A tyrosine near the start of a helix sits at the center of the site, with isoleucines on one side and a lysine and arginines around the rim. The site belongs to a SprT-like domain-containing protein from Pseudomonadota, and the sequence used here may be just one domain of it. The binder is an 83-residue helical minibinder. All structures and binding effects described here are predicted by computation, not measured.

Target sequence: MLTIRGGKQYEKRIAQITIDWAISNLSLGDKKFTLRLLIQALEDCYGECLPDKRRWLSDIPYSFVIKINAGMTIRDFVSTLIHEMIHVRQYIEDTWTHDGERECEELEMFLTDKLWQSGLI

Starting binder sequence: QVLSTARRMYRIVAQAYPDSVAQAAALHAKYKAKLARRMAKATSPRAKRRVIDSVYDQYVEKADRRFGPNGGGGDDDDDDDDD

Computed backbone of the complex, before any changes:
Amino acid sequence: MLTIRGGKQYEKRIAQITIDWAISNLSLGDKKFTLRLLIQALEDCYGECLPDKRRWLSDIPYSFVIKINAGMTIRDFVSTLIHEMIHVRQYIEDTWTHDGERECEELEMFLTDKLWQSGLI
Amino acid sequence: QVLSTARRMYRIVAQAYPDSVAQAAALHAKYKAKLARRMAKATSPRAKRRVIDSVYDQYVEKADRRFGPNGGGGDDDDDDDDD
Repeated sequence: MLTIRGGKQYEKRIAQITIDWAISNLSLGDKKFTLRLLIQALEDCYGECLPDKRRWLSDIPYSFVIKINAGMTIRDFVSTLIHEMIHVRQYIEDTWTHDGERECEELEMFLTDKLWQSGLI
Repeated sequence: QVLSTARRMYRIVAQAYPDSVAQAAALHAKYKAKLARRMAKATSPRAKRRVIDSVYDQYVEKADRRFGPNGGGGDDDDDDDDD
């Protein structure tokens, strides 16, 4: 389940498309998790991904909150959202290694370009 | 690239602002022409990507200004004749 709050209507639409695409391209379609996306002003970062603590009473094993800074260019917005979705995969698959940000940096650009080439956005 | 980018721009705005689809068609035609004009001047793949990103950003921001919750400027002073 995905909920999106905040941001401009085109940002919400692009976020929906990007997250649905990322779920498919990161092989997360068969995983049970919830995701709350908050498009809002952030002070010191483009985005962040945190476990949602409220899931402790749910039969869904994973819940996440992603915050994305409002007002970025479309490319930065999409790229940052893909970055945070890679972290979702790392959490679910327990594939966190020494430098989870290194994997994000390498995959983020590749996946962002792949999404643009797909024609969905 | 011009036609595929124009299609994506229109689809995003039509989906985000479904009550304004008729007005979005005119805005889309204007930004499609701007995209084609600036793409013809771009001489490298990097320059072409910058044009696409810039025109796409300008288009969605203009659509939100006109069709978003605080919209209603109509045909205002932002003529897109800036370069």

The binder's first helix and the loop after it lie against target Q9, Y10, R13, I14 and the C-terminal residues G119 to I121. Its third helix covers target K8, Y10, T73 to R75, W116 and I121. Each trial mutates the current lead, at first the starting design, and is compared with it.

Trial 1 makes the mutation Q15→E in the binder's first helix, where the glutamine hydrogen-bonds to target R13 and rests against it. Predicted binding is essentially unchanged, and the mutation is not kept. The glutamate stays against R13 and forms a salt bridge with it. Exposed charge pairs must compete with water, so this one may be worth little more than the hydrogen bond it replaces.

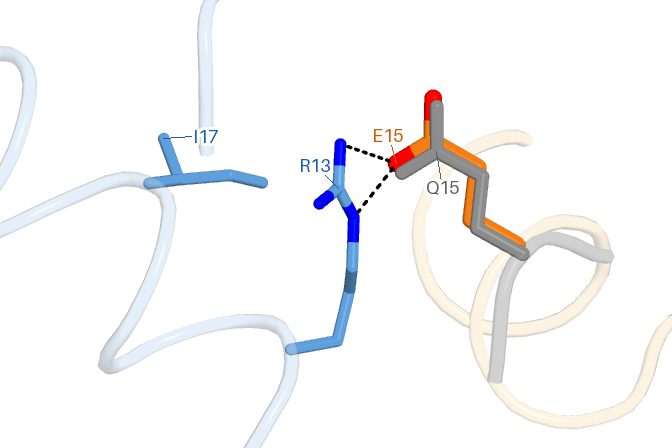
Binder Q15→E beside target R13 and I17, with the old side chain in gray, the new one in orange and target residues in blue. These views use one predicted model apiece and draw its polar contacts as dashes; the text follows the consensus of the predictions, so the two can differ.

Trial 2 introduces D64→Y in the third helix, replacing an aspartate that lies against target K8 and Y10. The variant is predicted to bind far worse and is set aside. It cannot be placed reliably on the target, so its contacts are unknown. A large aromatic ring may not fit here, and the mutation also removes a negative charge from beside the lysine.

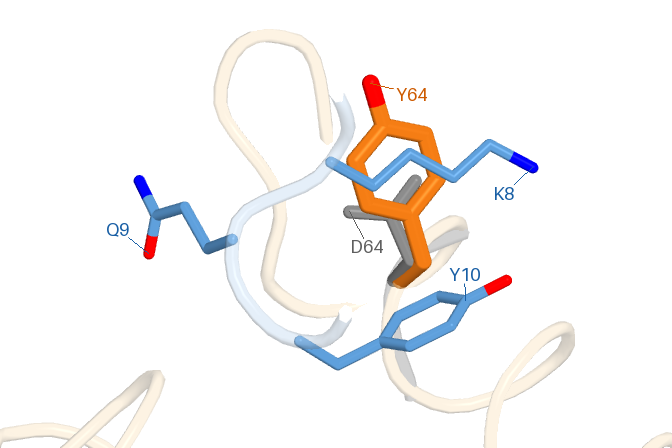
Binder D64→Y overlaid on the earlier design's pose, with target K8, Q9 and Y10.

In trial 3, V60→L alters a third-helix residue that contacts target Y10 and I74. This is expected to help, and the variant becomes the current lead. Leucine keeps the same partners, and binder Y17 now also leans on target Y10. The extra carbon probably fills the hydrophobic space between the tyrosine and the isoleucine more completely.

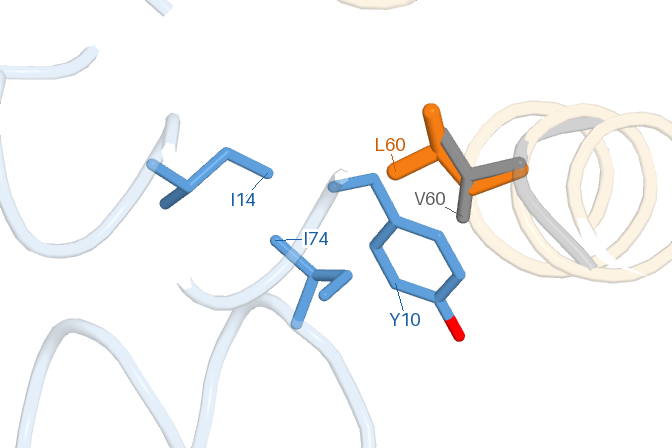
Binder V60→L with target Y10, I14 and I74.

Trial 4 tests K32→M in the second helix, where the lysine makes no lasting contact with the target. The variant scores below the current lead and is dropped. Methionine does not engage the target either, but the salt bridge between binder D53 and target R75 disappears. That loss may contribute, although the contacts do not show how position 32 causes it.

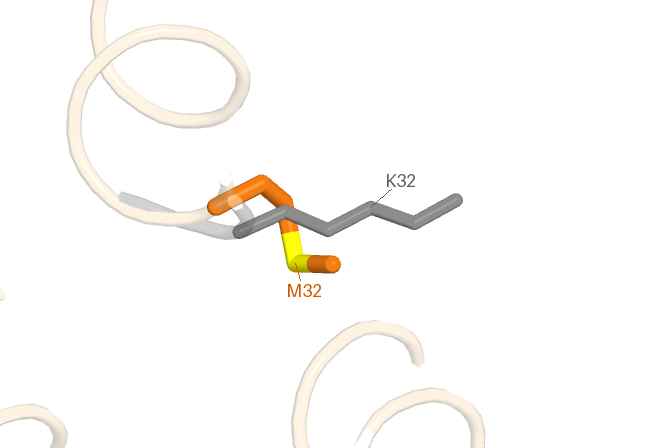
Binder K32→M, with no target residue close enough to be drawn.

Trial 5 makes D53→N at the third-helix aspartate that forms a salt bridge with target R75. The mutation is predicted to impair binding and is not retained. Asparagine holds no steady contact with the target. Because the two side chains are nearly the same size and shape, the negative charge is probably what suits this position.

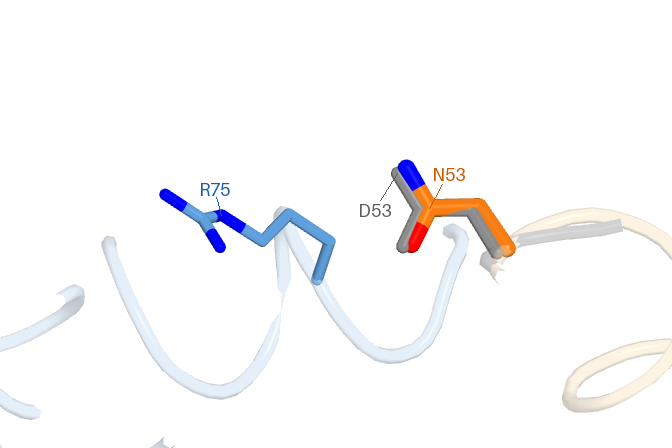
Binder D53→N with target R75.

Trial 6 turns to the loop after the first helix with Y17→V, replacing a tyrosine that lies across target Q9 and Y10. The result is a far poorer predicted binder, and Y17 stays. No dependable model of the complex emerges. A short, branched valine presumably cannot cover the surface that the broad aromatic ring does.

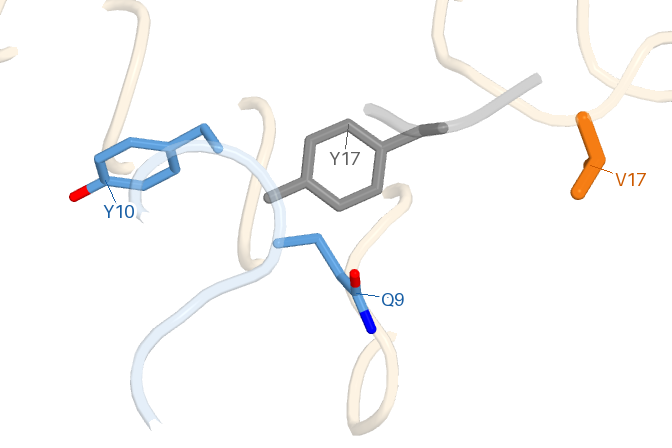
Binder Y17→V overlaid on the earlier design's pose, with target Q9 and Y10.

Trial 7 places D64→S at the aspartate that touches target K8 and Y10. This is expected to hurt, and the current lead stands. Serine still meets Y10 but loses K8, while the backbone of binder A16 gains a hydrogen bond to target Q9. With both a larger and a smaller neutral residue faring worse, the position seems to suit a compact acid near the lysine, even though no salt bridge is modelled there.

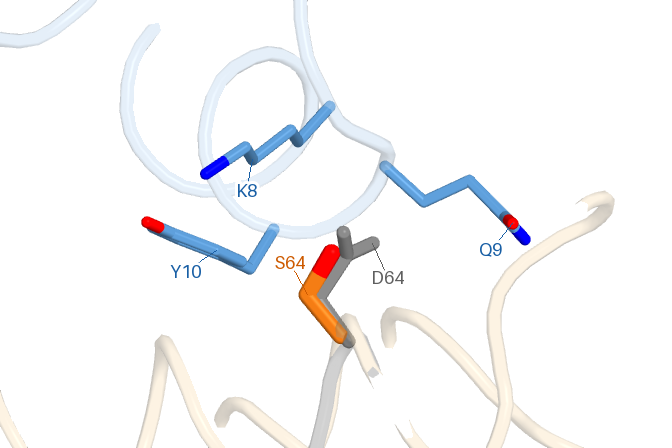
Binder D64→S with target K8, Q9 and Y10.

Trial 8 combines Q15→E, A26→E and E61→Q. Binder Q15 hydrogen-bonds to target R13, and A26 in the second helix has no stable target contact. E61 in the third helix forms a salt bridge with target K8 and a hydrogen bond to target Y10. The combination is predicted to improve binding, and all three mutations pass into the current lead. E15 pairs with R13, E26 stays off the interface, Q61 only grazes Y10, and binder Y56 loses a contact with target I74. Since more contacts are surrendered than gained, they do not explain the improvement. Q15→E made no evident difference alone in an earlier background, and the other two mutations are not separated.

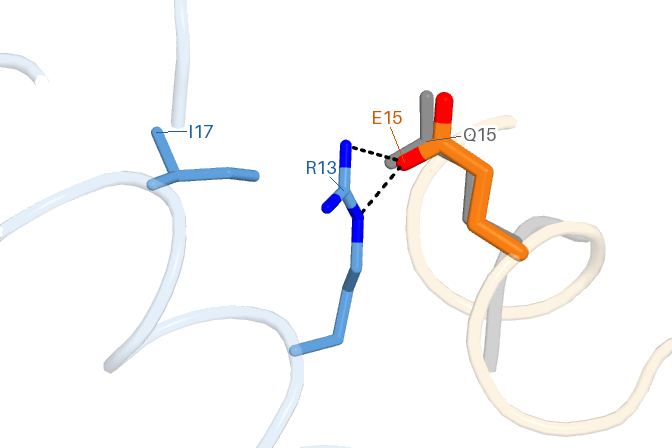
Binder Q15→E with target R13 and I17.

Trial 9 brings together R11→G, A16→E and R49→K. In the first helix, R11 hydrogen-bonds to the backbone of target G119 and L120 and rests on L120, while A16 sits against target Q9 and Y10, its backbone bonded to Q9. R49, in the third helix, lies against the similarly charged target R75. The variant scores far below the current lead and is discarded, with no trustworthy placement on the target. Glycine cannot supply the arginine's hydrogen bonds, and glutamate may crowd the alanine's space, but the blame cannot be divided.

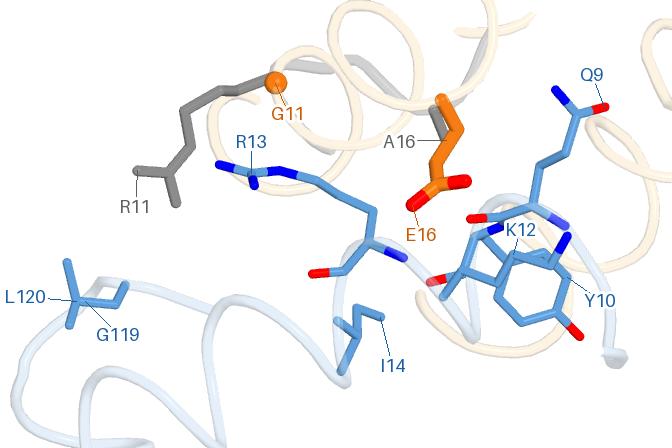
Binder A16→E and R11→G overlaid on the earlier design's pose, with target Q9, Y10, K12, R13, I14, G119 and L120.

Trial 10 applies I12→V, Y17→L and L60→E. Binder I12, in the first helix, touches target I14, Y17 covers target Q9 and Y10, and L60 contacts target Y10 and I74. Together the mutations are expected to hurt badly, and none is kept. The position of the binder becomes uncertain. Shortening the isoleucine, removing the ring and putting a charge into a hydrophobic patch could each weaken the packing around target Y10 and I14.

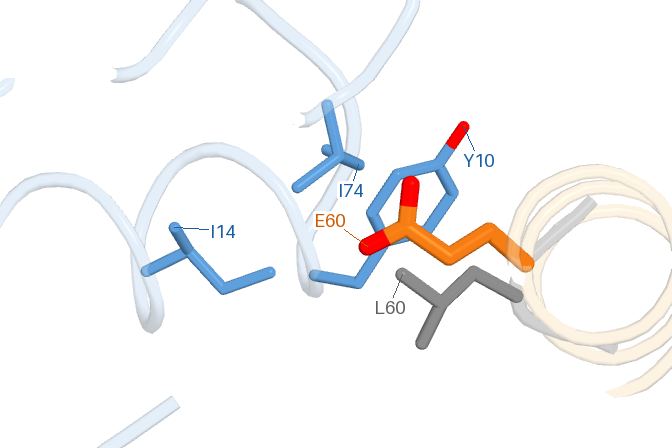
Binder L60→E overlaid on the earlier design's pose, with target Y10, I14 and I74.

Trial 11 makes A16→M alone, at the alanine that nestles against target Q9 and Y10 and hydrogen-bonds to Q9 through its backbone. Predicted binding is far worse, so the alanine remains. The complex is too uncertain for new contacts to be read. The helix probably approaches the target too closely here to admit a long side chain, which would also fit the result with glutamate in trial 9.

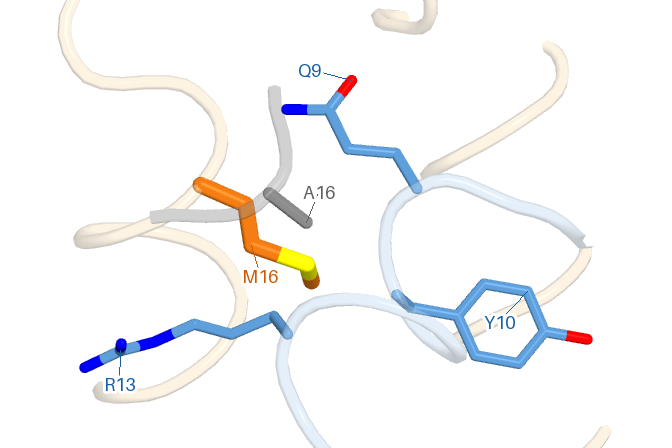
Binder A16→M with target Q9, Y10 and R13.

Trial 12 comprises E15→D, Y56→R and Q61→E. Binder E15 is paired with target R13, Y56 in the third helix lies on target W116 and I121 and hydrogen-bonds to the I121 backbone, and Q61 brushes target Y10. This variant is a poorer predicted binder and is not adopted. D15 preserves the salt bridge, E61 recovers its bonds to target K8 and Y10, and binder I12 gains contact with target I121. R56 keeps W116 but loses I121. A charged, flexible arginine may be a poor substitute for a ring on this hydrophobic surface, though the restored glutamate could also be undoing part of the gain in trial 8.

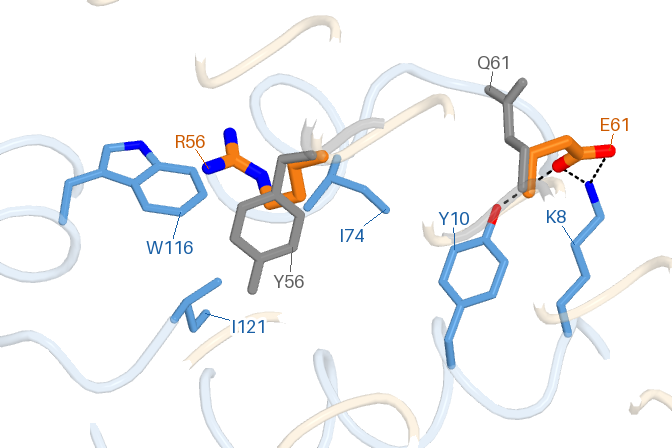
Binder Y56→R and Q61→E with target K8, Y10, I74, W116 and I121.

Trial 13 tests H28→G in the second helix, where the histidine has no persistent contact with the target. The variant is predicted to bind far better and takes over as the current lead. Glycine makes no target contact either, but in the third helix binder D53 now rests against target R75 and binder D57 against target I74. Removing the histidine may let the helices settle differently. The contacts account poorly for so large an effect, however, and glycine usually destabilizes a helix.

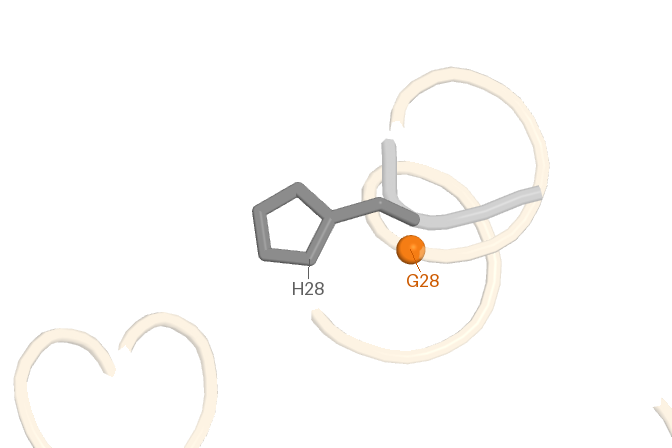
Binder H28→G, with no target residue close enough to be drawn.

Trial 14 combines A22→P in the second helix, R49→N in the third and G71→A in the loop that follows. Of the old residues, only R49 is at the interface, close to the positive charge of target R75. The variant scores about level with the current lead and is not carried forward. None of the new residues engages the target, and both the A16 backbone bond to target Q9 and the D57 packing on target I74 are lost. Any relief from charge repulsion may be small, or offset by these losses.

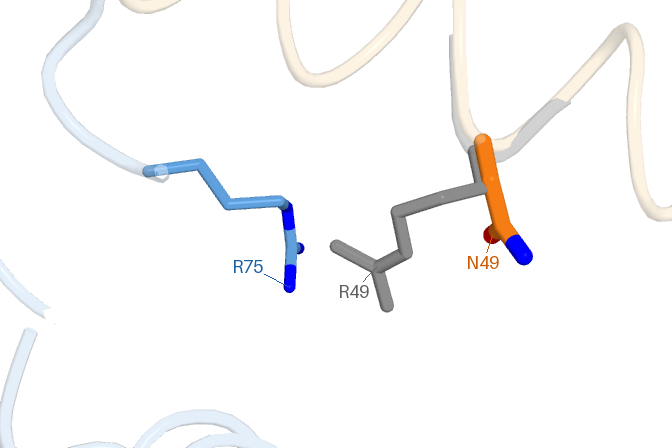
Binder R49→N with target R75.

Trial 15 introduces S20→N in the loop between the first two helices, where the serine has no regular target partner. The mutation is expected neither to help nor to hurt, and the serine is retained. Asparagine finds no partner either, as might be expected of one small polar residue replacing another outside the interface.

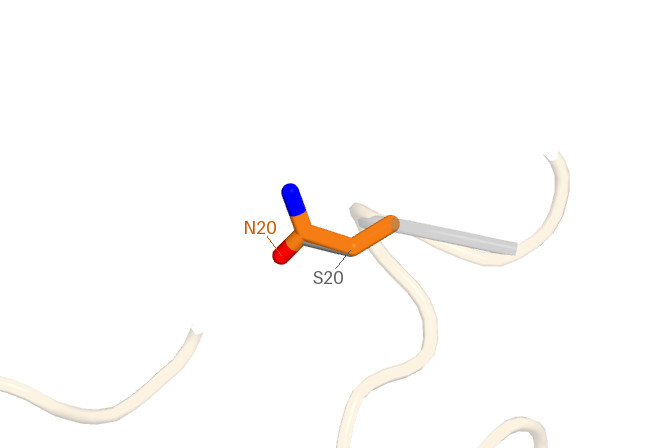
Binder S20→N, with no target residue close enough to be drawn.

Trial 16 makes Y56→I, G72→Y and G73→Y. Binder Y56 lies on target W116 and I121, whereas the two loop glycines make no lasting target contact. The set is predicted to impair binding severely and is rejected. I56 only skims target I74 and W116, and the new tyrosines do not engage the target. Binder Y17 also loses a hydrogen bond to the target Y10 backbone, D53 its salt bridge with target R75, and D57 its packing on target I74. As in trial 12, losing the ring at position 56 is a plausible cause, but the loop mutations may contribute.

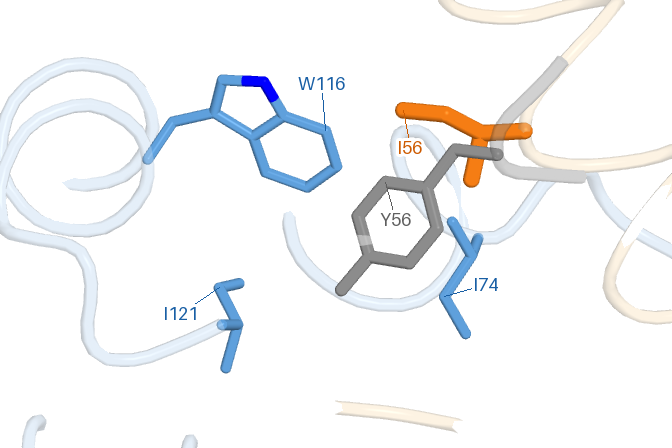
Binder Y56→I with target I74, W116 and I121.

In trial 17, I12→E replaces the first-helix isoleucine that packs against target I14. The variant scores far below the current lead, which is kept. No reliable binding arrangement is found. Burying a carboxylate against a hydrocarbon side chain would strip it of water without offering a partner, which is the likely cost.

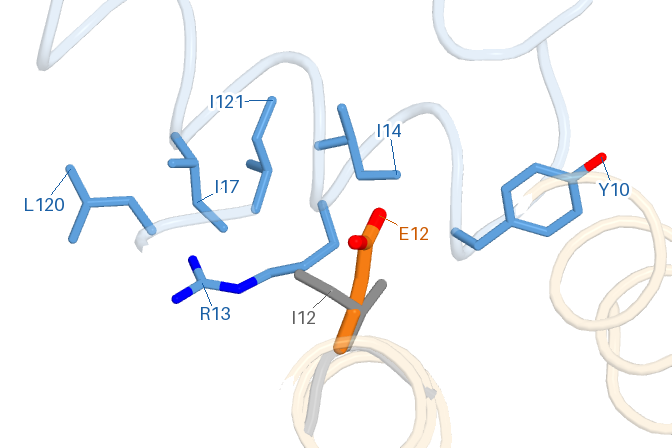
Binder I12→E overlaid on the earlier design's pose, with target Y10, R13, I14, I17, L120 and I121.

Trial 18 joins R11→K, I12→Q and R49→I. Binder R11 hydrogen-bonds to the backbone of target G119 and L120, I12 contacts target I14, and R49 sits near target R75. This variant is predicted to bind far worse and is not kept. K11 loses the hydrogen bonds and scarcely reaches L120, Q12 still touches I14 and adds a hydrogen bond to the L120 backbone, and I49 has no steady contact. Lysine may be unable to span the backbone oxygens as the arginine's guanidinium group does, and glutamine may be too polar beside I14. No single mutation can be held responsible.

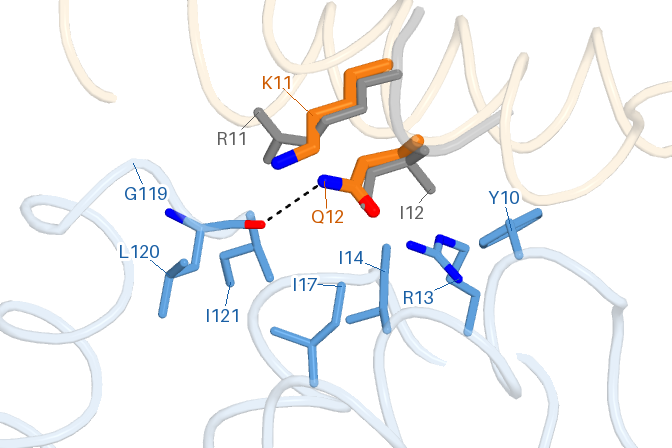
Binder I12→Q and R11→K with target Y10, R13, I14, I17, G119, L120 and I121.

The best design overall is the one from trial 13, which carries Q15→E, A26→E, H28→G, V60→L and E61→Q. It is predicted to bind far better than the starting design, and its interface is modelled with confidence.

Final binder sequence: QVLSTARRMYRIVAEAYPDSVAQAAELGAKYKAKLARRMAKATSPRAKRRVIDSVYDQYLQKADRRFGPNGGGGDDDDDDDDD

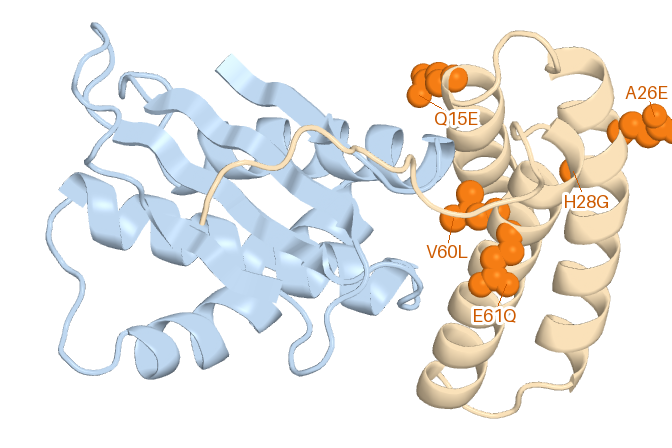
The whole final complex, with the target in pale blue, the binder in pale orange and side chains that differ from the start as orange spheres.

For this target, the predictions favor close hydrophobic packing around its Y10, I14 and I74. That packing comes from the binder's isoleucine at 12, a small alanine at 16, an aromatic tyrosine at 17, and leucine in preference to valine at 60. They also appear to favor tyrosine at 56, over target W116 and I121, and arginine at 11, against the target's C-terminal backbone, although both were changed only in combination. Binder R8 and D57 also contact the target but were never varied.

At the rim, the predictions favor aspartate at binder 53, opposite target R75, and at 64, beside target K8. Not every salt bridge pays, since glutamine and glutamate perform alike at 15 and the best design does without the one at 61. Away from the interface, glycine at 28 and lysine at 32 are preferred for reasons the contacts leave unclear. The changes to avoid, on these predictions, are added bulk at 16 or 64, charged or polar residues in the hydrophobic patch, loss of the rings at 17 and 56, and neutralizing the acid at 53.